Biochemist: The target is the bacterial protein Gsl3590: MMRIVEEALGCKWSLEILNQVRRGVHRPGALARSLDGLSTKVLNDRLGEFVRYGLLEKRSYPEIPPHVEYTLTDFGRRFVDVLDSIEQLQREVSDPEK

The starting antibody Fv, numbered sequentially along each chain, is: VH: QVQLQQPGAELVMPGASVKLSCKASGYDFTKFFIHWVKQRPGEGLEWIGEINTLTGRTNDNQKFKGKATLTVDKSSSTAYMQLSSLTSEDSAVYYCARTDDTPSSFDTMAYWGQGTSVTVSS VL: DIQMTQSPSSLSASLGGKVTITCKASQDILDFLAWYQHKPGKGPRLLIHYTDDLEPGIPSRFSGSGSGRDYSFSISNLEPVDIATYYCLQTYYLSTFGAGTKLELK

The predicted pose of the binder on its target:
Amino acid sequence: MMRIVEEALGCKWSLEILNQVRRGVHRPGALARSLDGLSTKVLNDRLGEFVRYGLLEKRSYPEIPPHVEYTLTDFGRRFVDVLDSIEQLQREVSDPEK
Amino acid sequence: QVQLQQPGAELVMPGASVKLSCKASGYDFTKFFIHWVKQRPGEGLEWIGEINTLTGRTNDNQKFKGKATLTVDKSSSTAYMQLSSLTSEDSAVYYCARTDDTPSSFDTMAYWGQGTSVTVSS
Amino acid sequence: DIQMTQSPSSLSASLGGKVTITCKASQDILDFLAWYQHKPGKGPRLLIHYTDDLEPGIPSRFSGSGSGRDYSFSISNLEPVDIATYYCLQTYYLSTFGAGTKLELK
């Protein structure tokens, strides 16, 4: 298994956070509110890992007040597409109708 | 072991430009941001900007726009800061720093170079 | 930009005592607050990240707390090696150092 997949899937929240970012939830406060039971510390740990591996980018906006957003990179979009395929295979194996 | 190597000193003339180097070793250069920090004699620390060493994208303190330009050379694991149109206000120690190992502090400076002392004089 | 107001600008304290330094941000910085120690002739040393998380190897007599806009840093059981200038740093939006607090022992 690739090291990036191991790191990305090593925490329950990883896929859920990436999916929220894909759906347009880009602000850290909004991400924290969108996932019940997700602590801010766990969120920030995951976001940092995703930036380190090049899956997300932290963008700074000089509005009033200033804010930040986390968005998928081109690599991040391709990575999530791969994860979607893996999840689909898992559902096919686990589906009682198989 | 993480190391950031900076030249000890640079003597430059007013109006000139200087390109400061920060050579990294002991880790995967593209996995961590590099930051630059200024300190004038007797003054506090002042953040200049950061560069994503993977993508080359920067975030800069507005005060240093037009003064400082951050770049990287991935092949030599070296970050650079060019200071332009030098004046006496630019005489300072300039540090480079790498971000922390802990992901939740990915934007926090943890490993520092020794600093380069820039002196602007004729 | 986010302004960081650090207080006090200087402190004198006794060996074995306790000091507290504060930083107030101009907006909520969501706990993205670090504390640094800086001694002359050396690069700064990261003590605490993310408000209250001690860096590896940093003694437990250093501590941080706070939330929102208001953050505190304390040193207990002061030792001679703690003579330094201390800085807060917000890293939520770009980065901003506080002005620093010079600590001296009586």

Structural biologist: However plausible they seem, all the structures and binding effects here are predictions, not measurements.

Biochemist: Heavy F106, in CDR-H3, rests on target G48 and V51, while light L94, in CDR-L3, grazes target S60. Do heavy F106I and light L94Y favour complex formation?

Structural biologist: They are predicted to disfavour it, so we keep the starting design. Isoleucine adds contact with target R52 and tyrosine packs on S60. Heavy K31 gains a backbone hydrogen bond to R52, but heavy D100 and D101 lose theirs, suggesting an unsettled CDR-H3.

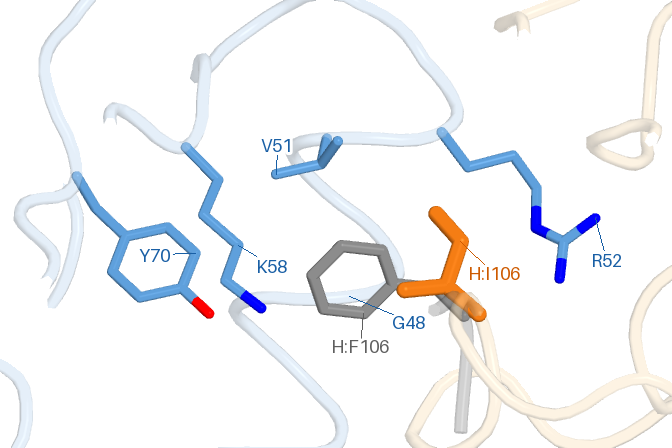
Heavy F106I near target G48, V51 and R52, with the old side chain gray, the new one orange and target residues blue. Throughout, dashed lines are the polar contacts of just the one model drawn; the text goes by what most predictions agree on, which may be fewer bonds.

Biochemist: Heavy R57, in CDR-H2, forms a salt bridge with target E57, and light L30, in CDR-L1, lies against target P28. Do heavy R57F and light L30E enhance affinity?

Structural biologist: No, predicted affinity is diminished. The complex has no reliable pose, so I can't describe new contacts or blame either substitution.

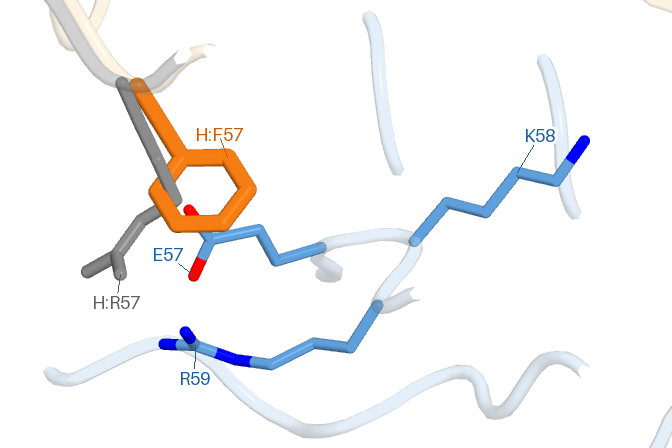
Heavy R57F beside target E57, K58 and R59.

Biochemist: The backbone of heavy D100 hydrogen-bonds to target R52. That of light Y92 bonds to target K58, and the residue also packs on target V68. Is binding better after heavy D100H and light Y92F?

Structural biologist: Better, yes, in the prediction, and this becomes the working design. Those contacts all persist, so they don't explain the gain. Shedding a charge or a hydroxyl might make burial cheaper, but the effects can't be separated.

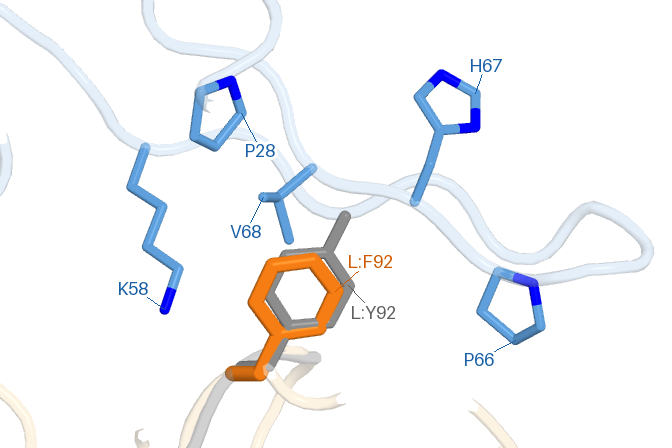
Light Y92F among target P28, K58 and V68.

Biochemist: Light L30 now has no stable target contact, and light L94 packs on target S60. Evaluate light L30E with light L94Y.

Structural biologist: There is no discernible effect on computed affinity, and neither is kept. Glutamate only brushes target P28, and tyrosine stays on S60, while light Y93 slips off target P62 and V68.

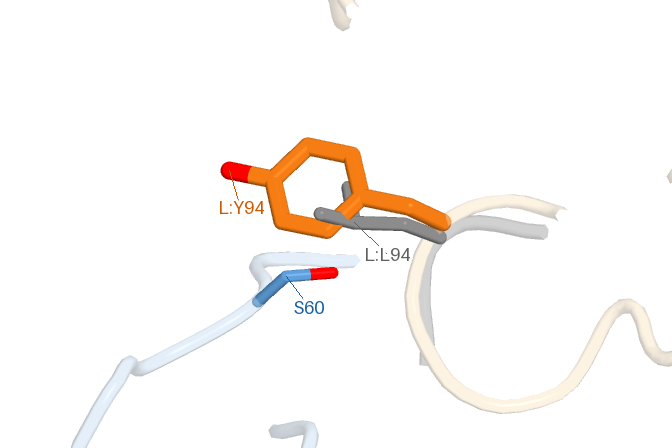
Light L94Y next to target S60.

Biochemist: Light F32, in CDR-L1, packs on target N44. Does light F32L bind more tightly than the working design?

Structural biologist: Yes, more tightly as modelled, so we carry it forward. Leucine still touches N44, and the backbone of light L30 now hydrogen-bonds to that residue. Light Y50 also gains packing on N44 and a bond to the target K41 backbone, although heavy F106 leaves target K58. The smaller side chain probably lets its neighbours settle against this helix.

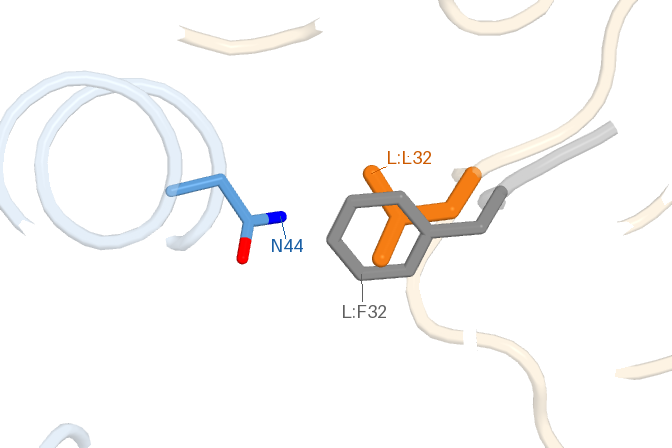
Light F32L against target N44.

Biochemist: Heavy R57 pairs with target E57 but sits near positively charged target R59, and heavy F106 covers target G48 and V51. Before I order heavy R57F with heavy F106I, do they hurt binding?

Structural biologist: No, they're predicted to be essentially neutral, so the working design stands. Phenylalanine hardly reaches E57, and isoleucine adds target R52. Losing a repulsion may offset losing the salt bridge.

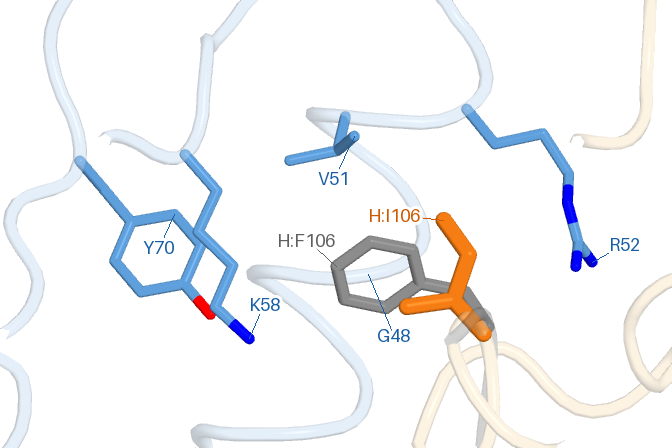
Heavy F106I facing target G48, V51 and R52.

Biochemist: Heavy K31, in CDR-H1, skims target R52, and heavy F106 still sits on target G48 and V51. Is complex formation favoured or disfavoured by heavy K31R and F106A?

Structural biologist: Neither, in the model, and we adopt neither. Arginine packs on target Y53, while alanine keeps only G48. Either the ring is dispensable or the new contact compensates.

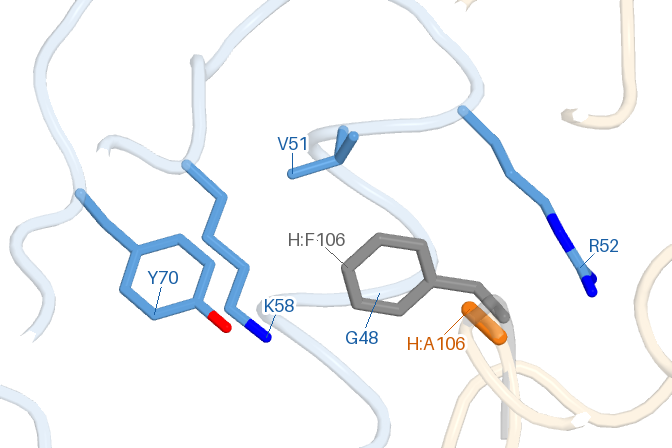
Heavy F106A near target G48 and V51.

Biochemist: Light T91, in CDR-L3, bonds through its backbone to target K58, and light L94 rests on target S60. Do light T91Q and L94Y enhance affinity?

Structural biologist: No, predicted affinity is greatly diminished. Both contacts survive, so the cause isn't evident. Since light L94Y also appears in a neutral pair, I suspect glutamine fits poorly.

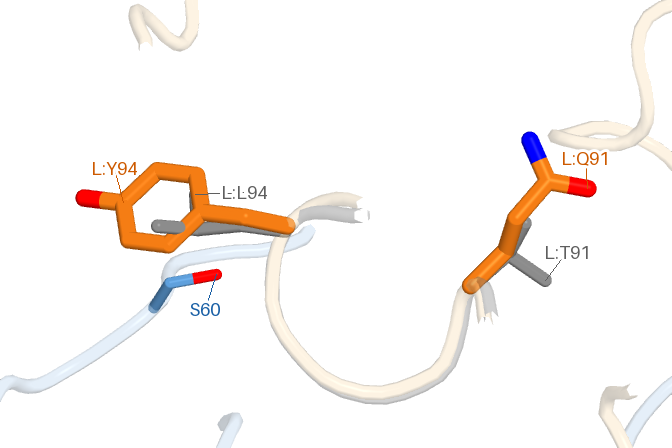
Light T91Q and L94Y, with target S60.

Biochemist: Light Y50, in CDR-L2, packs on and hydrogen-bonds to target K41 and N44. Light F92 contacts target K58 and V68. Is binding better after light Y50N and F92G?

Structural biologist: It's predicted to be worse. Asparagine scarcely reaches K41, glycine only grazes K58 and V68, and light Y93 loses its packing on target S60 and Y61. New contacts elsewhere apparently can't replace what the rings provide.

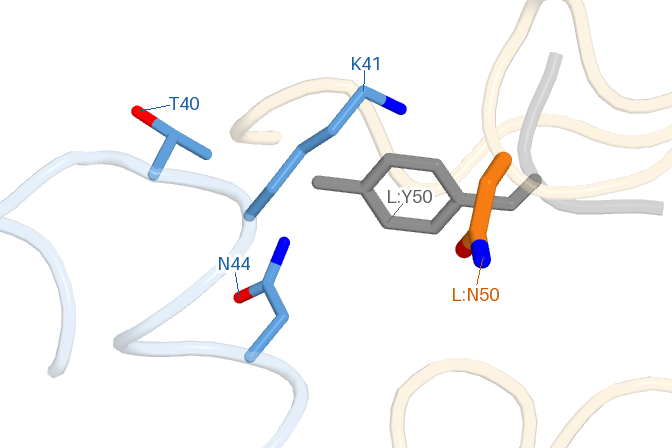
Light Y50N beside target T40, K41 and N44.

Biochemist: Heavy P103, in CDR-H3, nestles against target D45, G48 and E49, while light F92 holds target K58 and V68. Evaluate heavy P103I with light F92D.

Structural biologist: Computed affinity decreases sharply, with no dependable pose to inspect. Losing proline could loosen the loop, and aspartate should suit a hydrophobic valine poorly, but both explanations are conjecture.

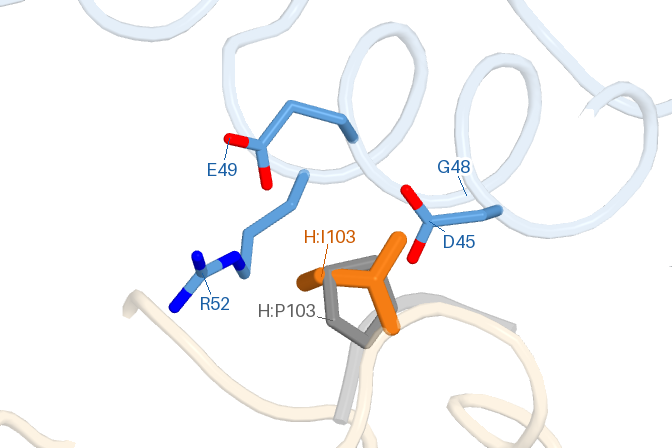
Heavy P103I near target D45, G48 and E49.

Biochemist: Heavy S104 packs on target N44 and D45, and light T91 has its backbone bond to target K58. Does the design with heavy S104N and light T91R bind more tightly?

Structural biologist: No, it's modelled to bind far less tightly. Asparagine keeps only D45. Arginine preserves the backbone bond but brings positive charge close to K58, so repulsion may add to a problem of size.

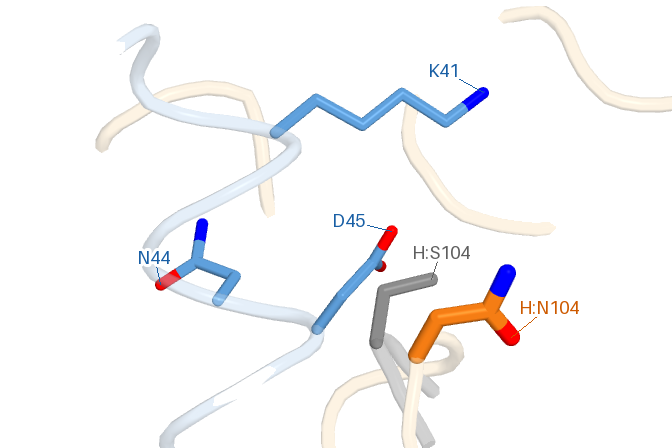
Heavy S104N beside target K41, N44 and D45.

Biochemist: Heavy F32, in CDR-H1, lies against target R52. Would heavy F32L hurt binding alongside light T91I, at the position whose backbone bonds to target K58?

Structural biologist: Yes, predicted binding suffers badly. Leucine nearly loses R52, where a ring may offer a better face for arginine. The K58 bond again survives. Glutamine, arginine and isoleucine at light 91 all accompany large losses, suggesting little room within the binder, though each comes with another substitution.

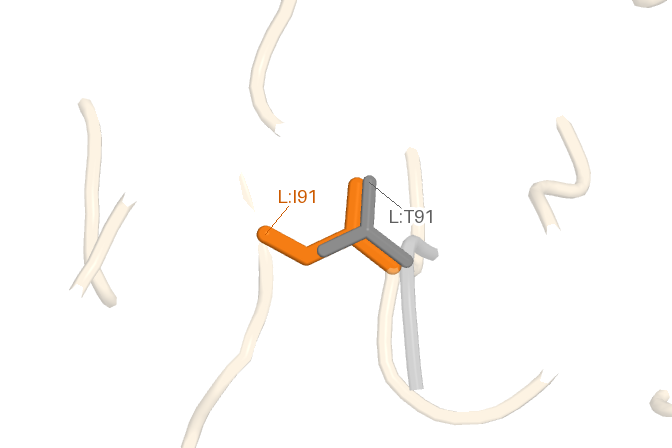
Light T91I, with no target residue close enough to be drawn.

Biochemist: Heavy R57 still lies between attraction to target E57 and repulsion from target R59, and light L94 packs on target S60. Do heavy R57F and light L94Y together favour complex formation?

Structural biologist: They are predicted to favour it, giving a new working design. Phenylalanine packs on E57 and R59, while heavy N52 and T55 gain hydrogen bonds to E57. Tyrosine hydrogen-bonds with S60 and packs on it and target Y61, although light Q27 loses its bond to target P66. Neither substitution yields a gain in its other pairings, so they may cooperate along this target strand.

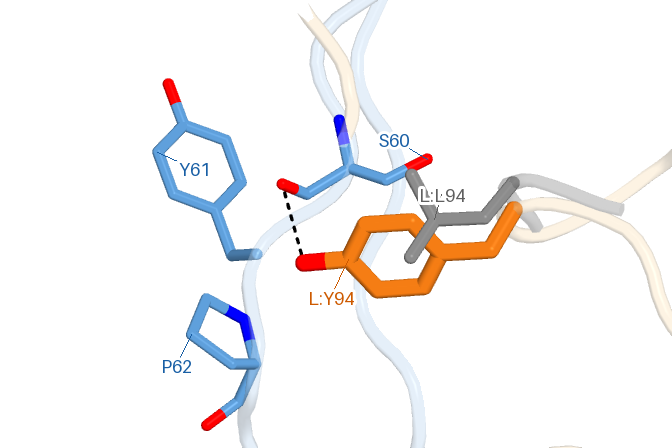
Light L94Y alongside target S60, Y61 and P62.

Biochemist: Light Y50 hydrogen-bonds to target N44 and the target K41 backbone, and packs on both residues. Does light Y50M enhance affinity?

Structural biologist: No, expected affinity is much diminished. Methionine keeps the packing but neither hydrogen bond, and heavy N52 and T55 lose their bonds to target E57. A new salt bridge from light D52 to K41 doesn't rescue it. Tyrosine probably supplies both the bulk and the polar reach needed here.

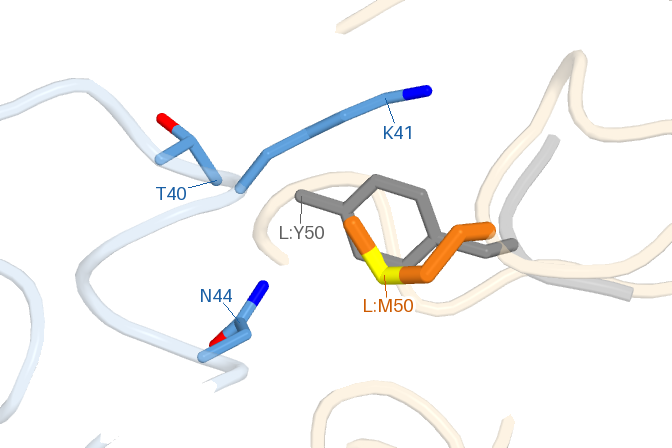
Light Y50M near target T40, K41 and N44.

Biochemist: Heavy D101 bonds through its backbone to target R52, and heavy P103 sits on target D45, G48 and E49. Is binding better after heavy D101A and P103Y?

Structural biologist: It's far worse in the prediction. Alanine keeps the bond and tyrosine adds R52, but heavy N59, heavy F106 and light Y93 lose contacts elsewhere. A bulky replacement for proline may shift the binder, though removing negative charge near R52 could also matter.

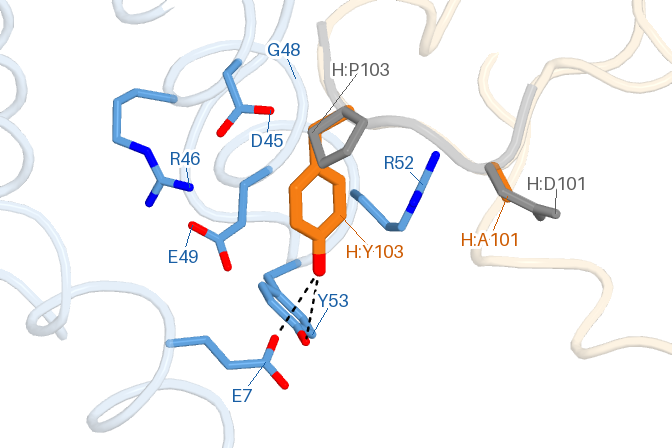
Heavy P103Y and D101A near target D45, G48, E49 and R52.

Biochemist: Light D53, in CDR-L2, forms a salt bridge with target K41. Evaluate light D53G.

Structural biologist: Computed affinity is about the same, and aspartate stays. Glycine makes no lasting contact, so the bridge seems to contribute little, perhaps because water competes for both charges.

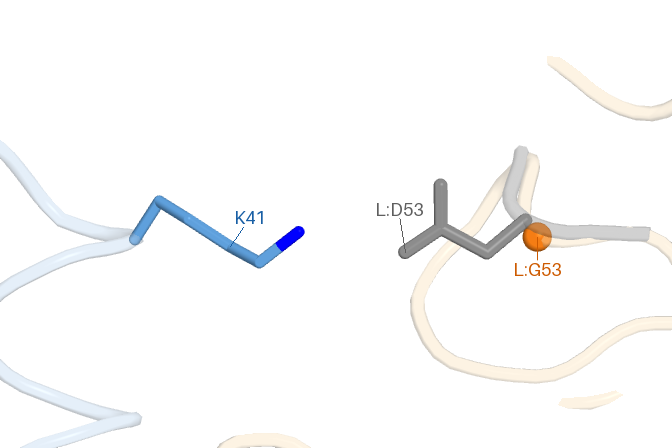
Light D53G near target K41.

Biochemist: Heavy N52, in CDR-H2, hydrogen-bonds to target E57. Does heavy N52D bind more tightly?

Structural biologist: No, far less tightly, according to the model. Aspartate has no stable target contact, heavy T55 also lets go of E57, and heavy F106 leaves target Y70. Replacing a hydrogen-bond donor with a negative charge probably repels the glutamate.

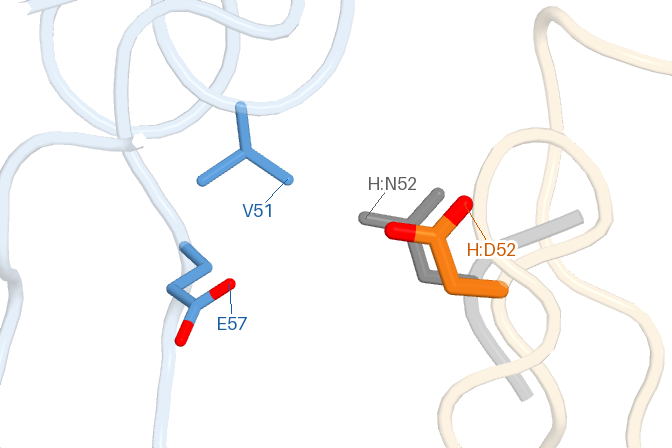
Heavy N52D near target V51 and E57.

Biochemist: Which design is best overall?

Structural biologist: The one carrying heavy R57F and D100H with light F32L, Y92F and L94Y. It has a confidently modelled interface and is predicted to bind far better than the start: VH: QVQLQQPGAELVMPGASVKLSCKASGYDFTKFFIHWVKQRPGEGLEWIGEINTLTGFTNDNQKFKGKATLTVDKSSSTAYMQLSSLTSEDSAVYYCARTHDTPSSFDTMAYWGQGTSVTVSS VL: DIQMTQSPSSLSASLGGKVTITCKASQDILDLLAWYQHKPGKGPRLLIHYTDDLEPGIPSRFSGSGSGRDYSFSISNLEPVDIATYYCLQTFYYSTFGAGTKLELK

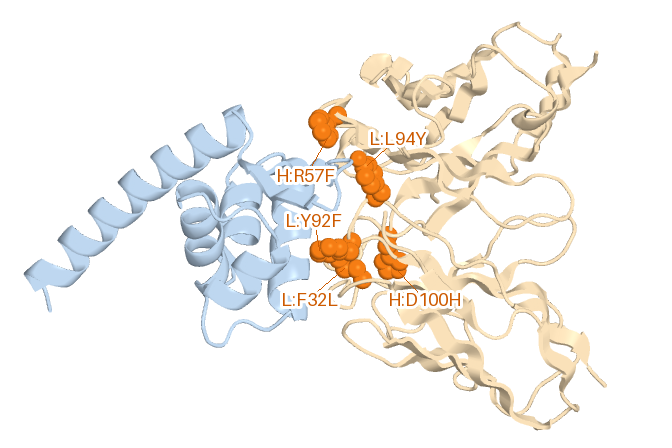
The final complex, with the target pale blue, the binder pale orange and side chains that differ from the start as orange spheres.

Biochemist: What does this target want from a binder?

Structural biologist: Along the target helix bearing K41 and N44, the predictions favour a hydrogen-bonding tyrosine at light 50 and leucine over phenylalanine at light 32. Further along, they favour keeping compact heavy P103 and S104, with heavy F32 and the CDR-H3 backbone meeting target R52, though that evidence comes from paired substitutions.

On the target strand from E57 to Y61, they favour neutral donors at heavy 52 and 55, and phenylalanine at heavy 57 together with tyrosine at light 94. Light 91 seems best kept small, and light 92 and 93 aromatic for the surface around target P66 and V68.

They argue against negative charge facing target E57, larger residues at light 91 or heavy 103, and removing the tyrosine at light 50. The light D53 salt bridge appears optional, and heavy 106 may tolerate smaller side chains.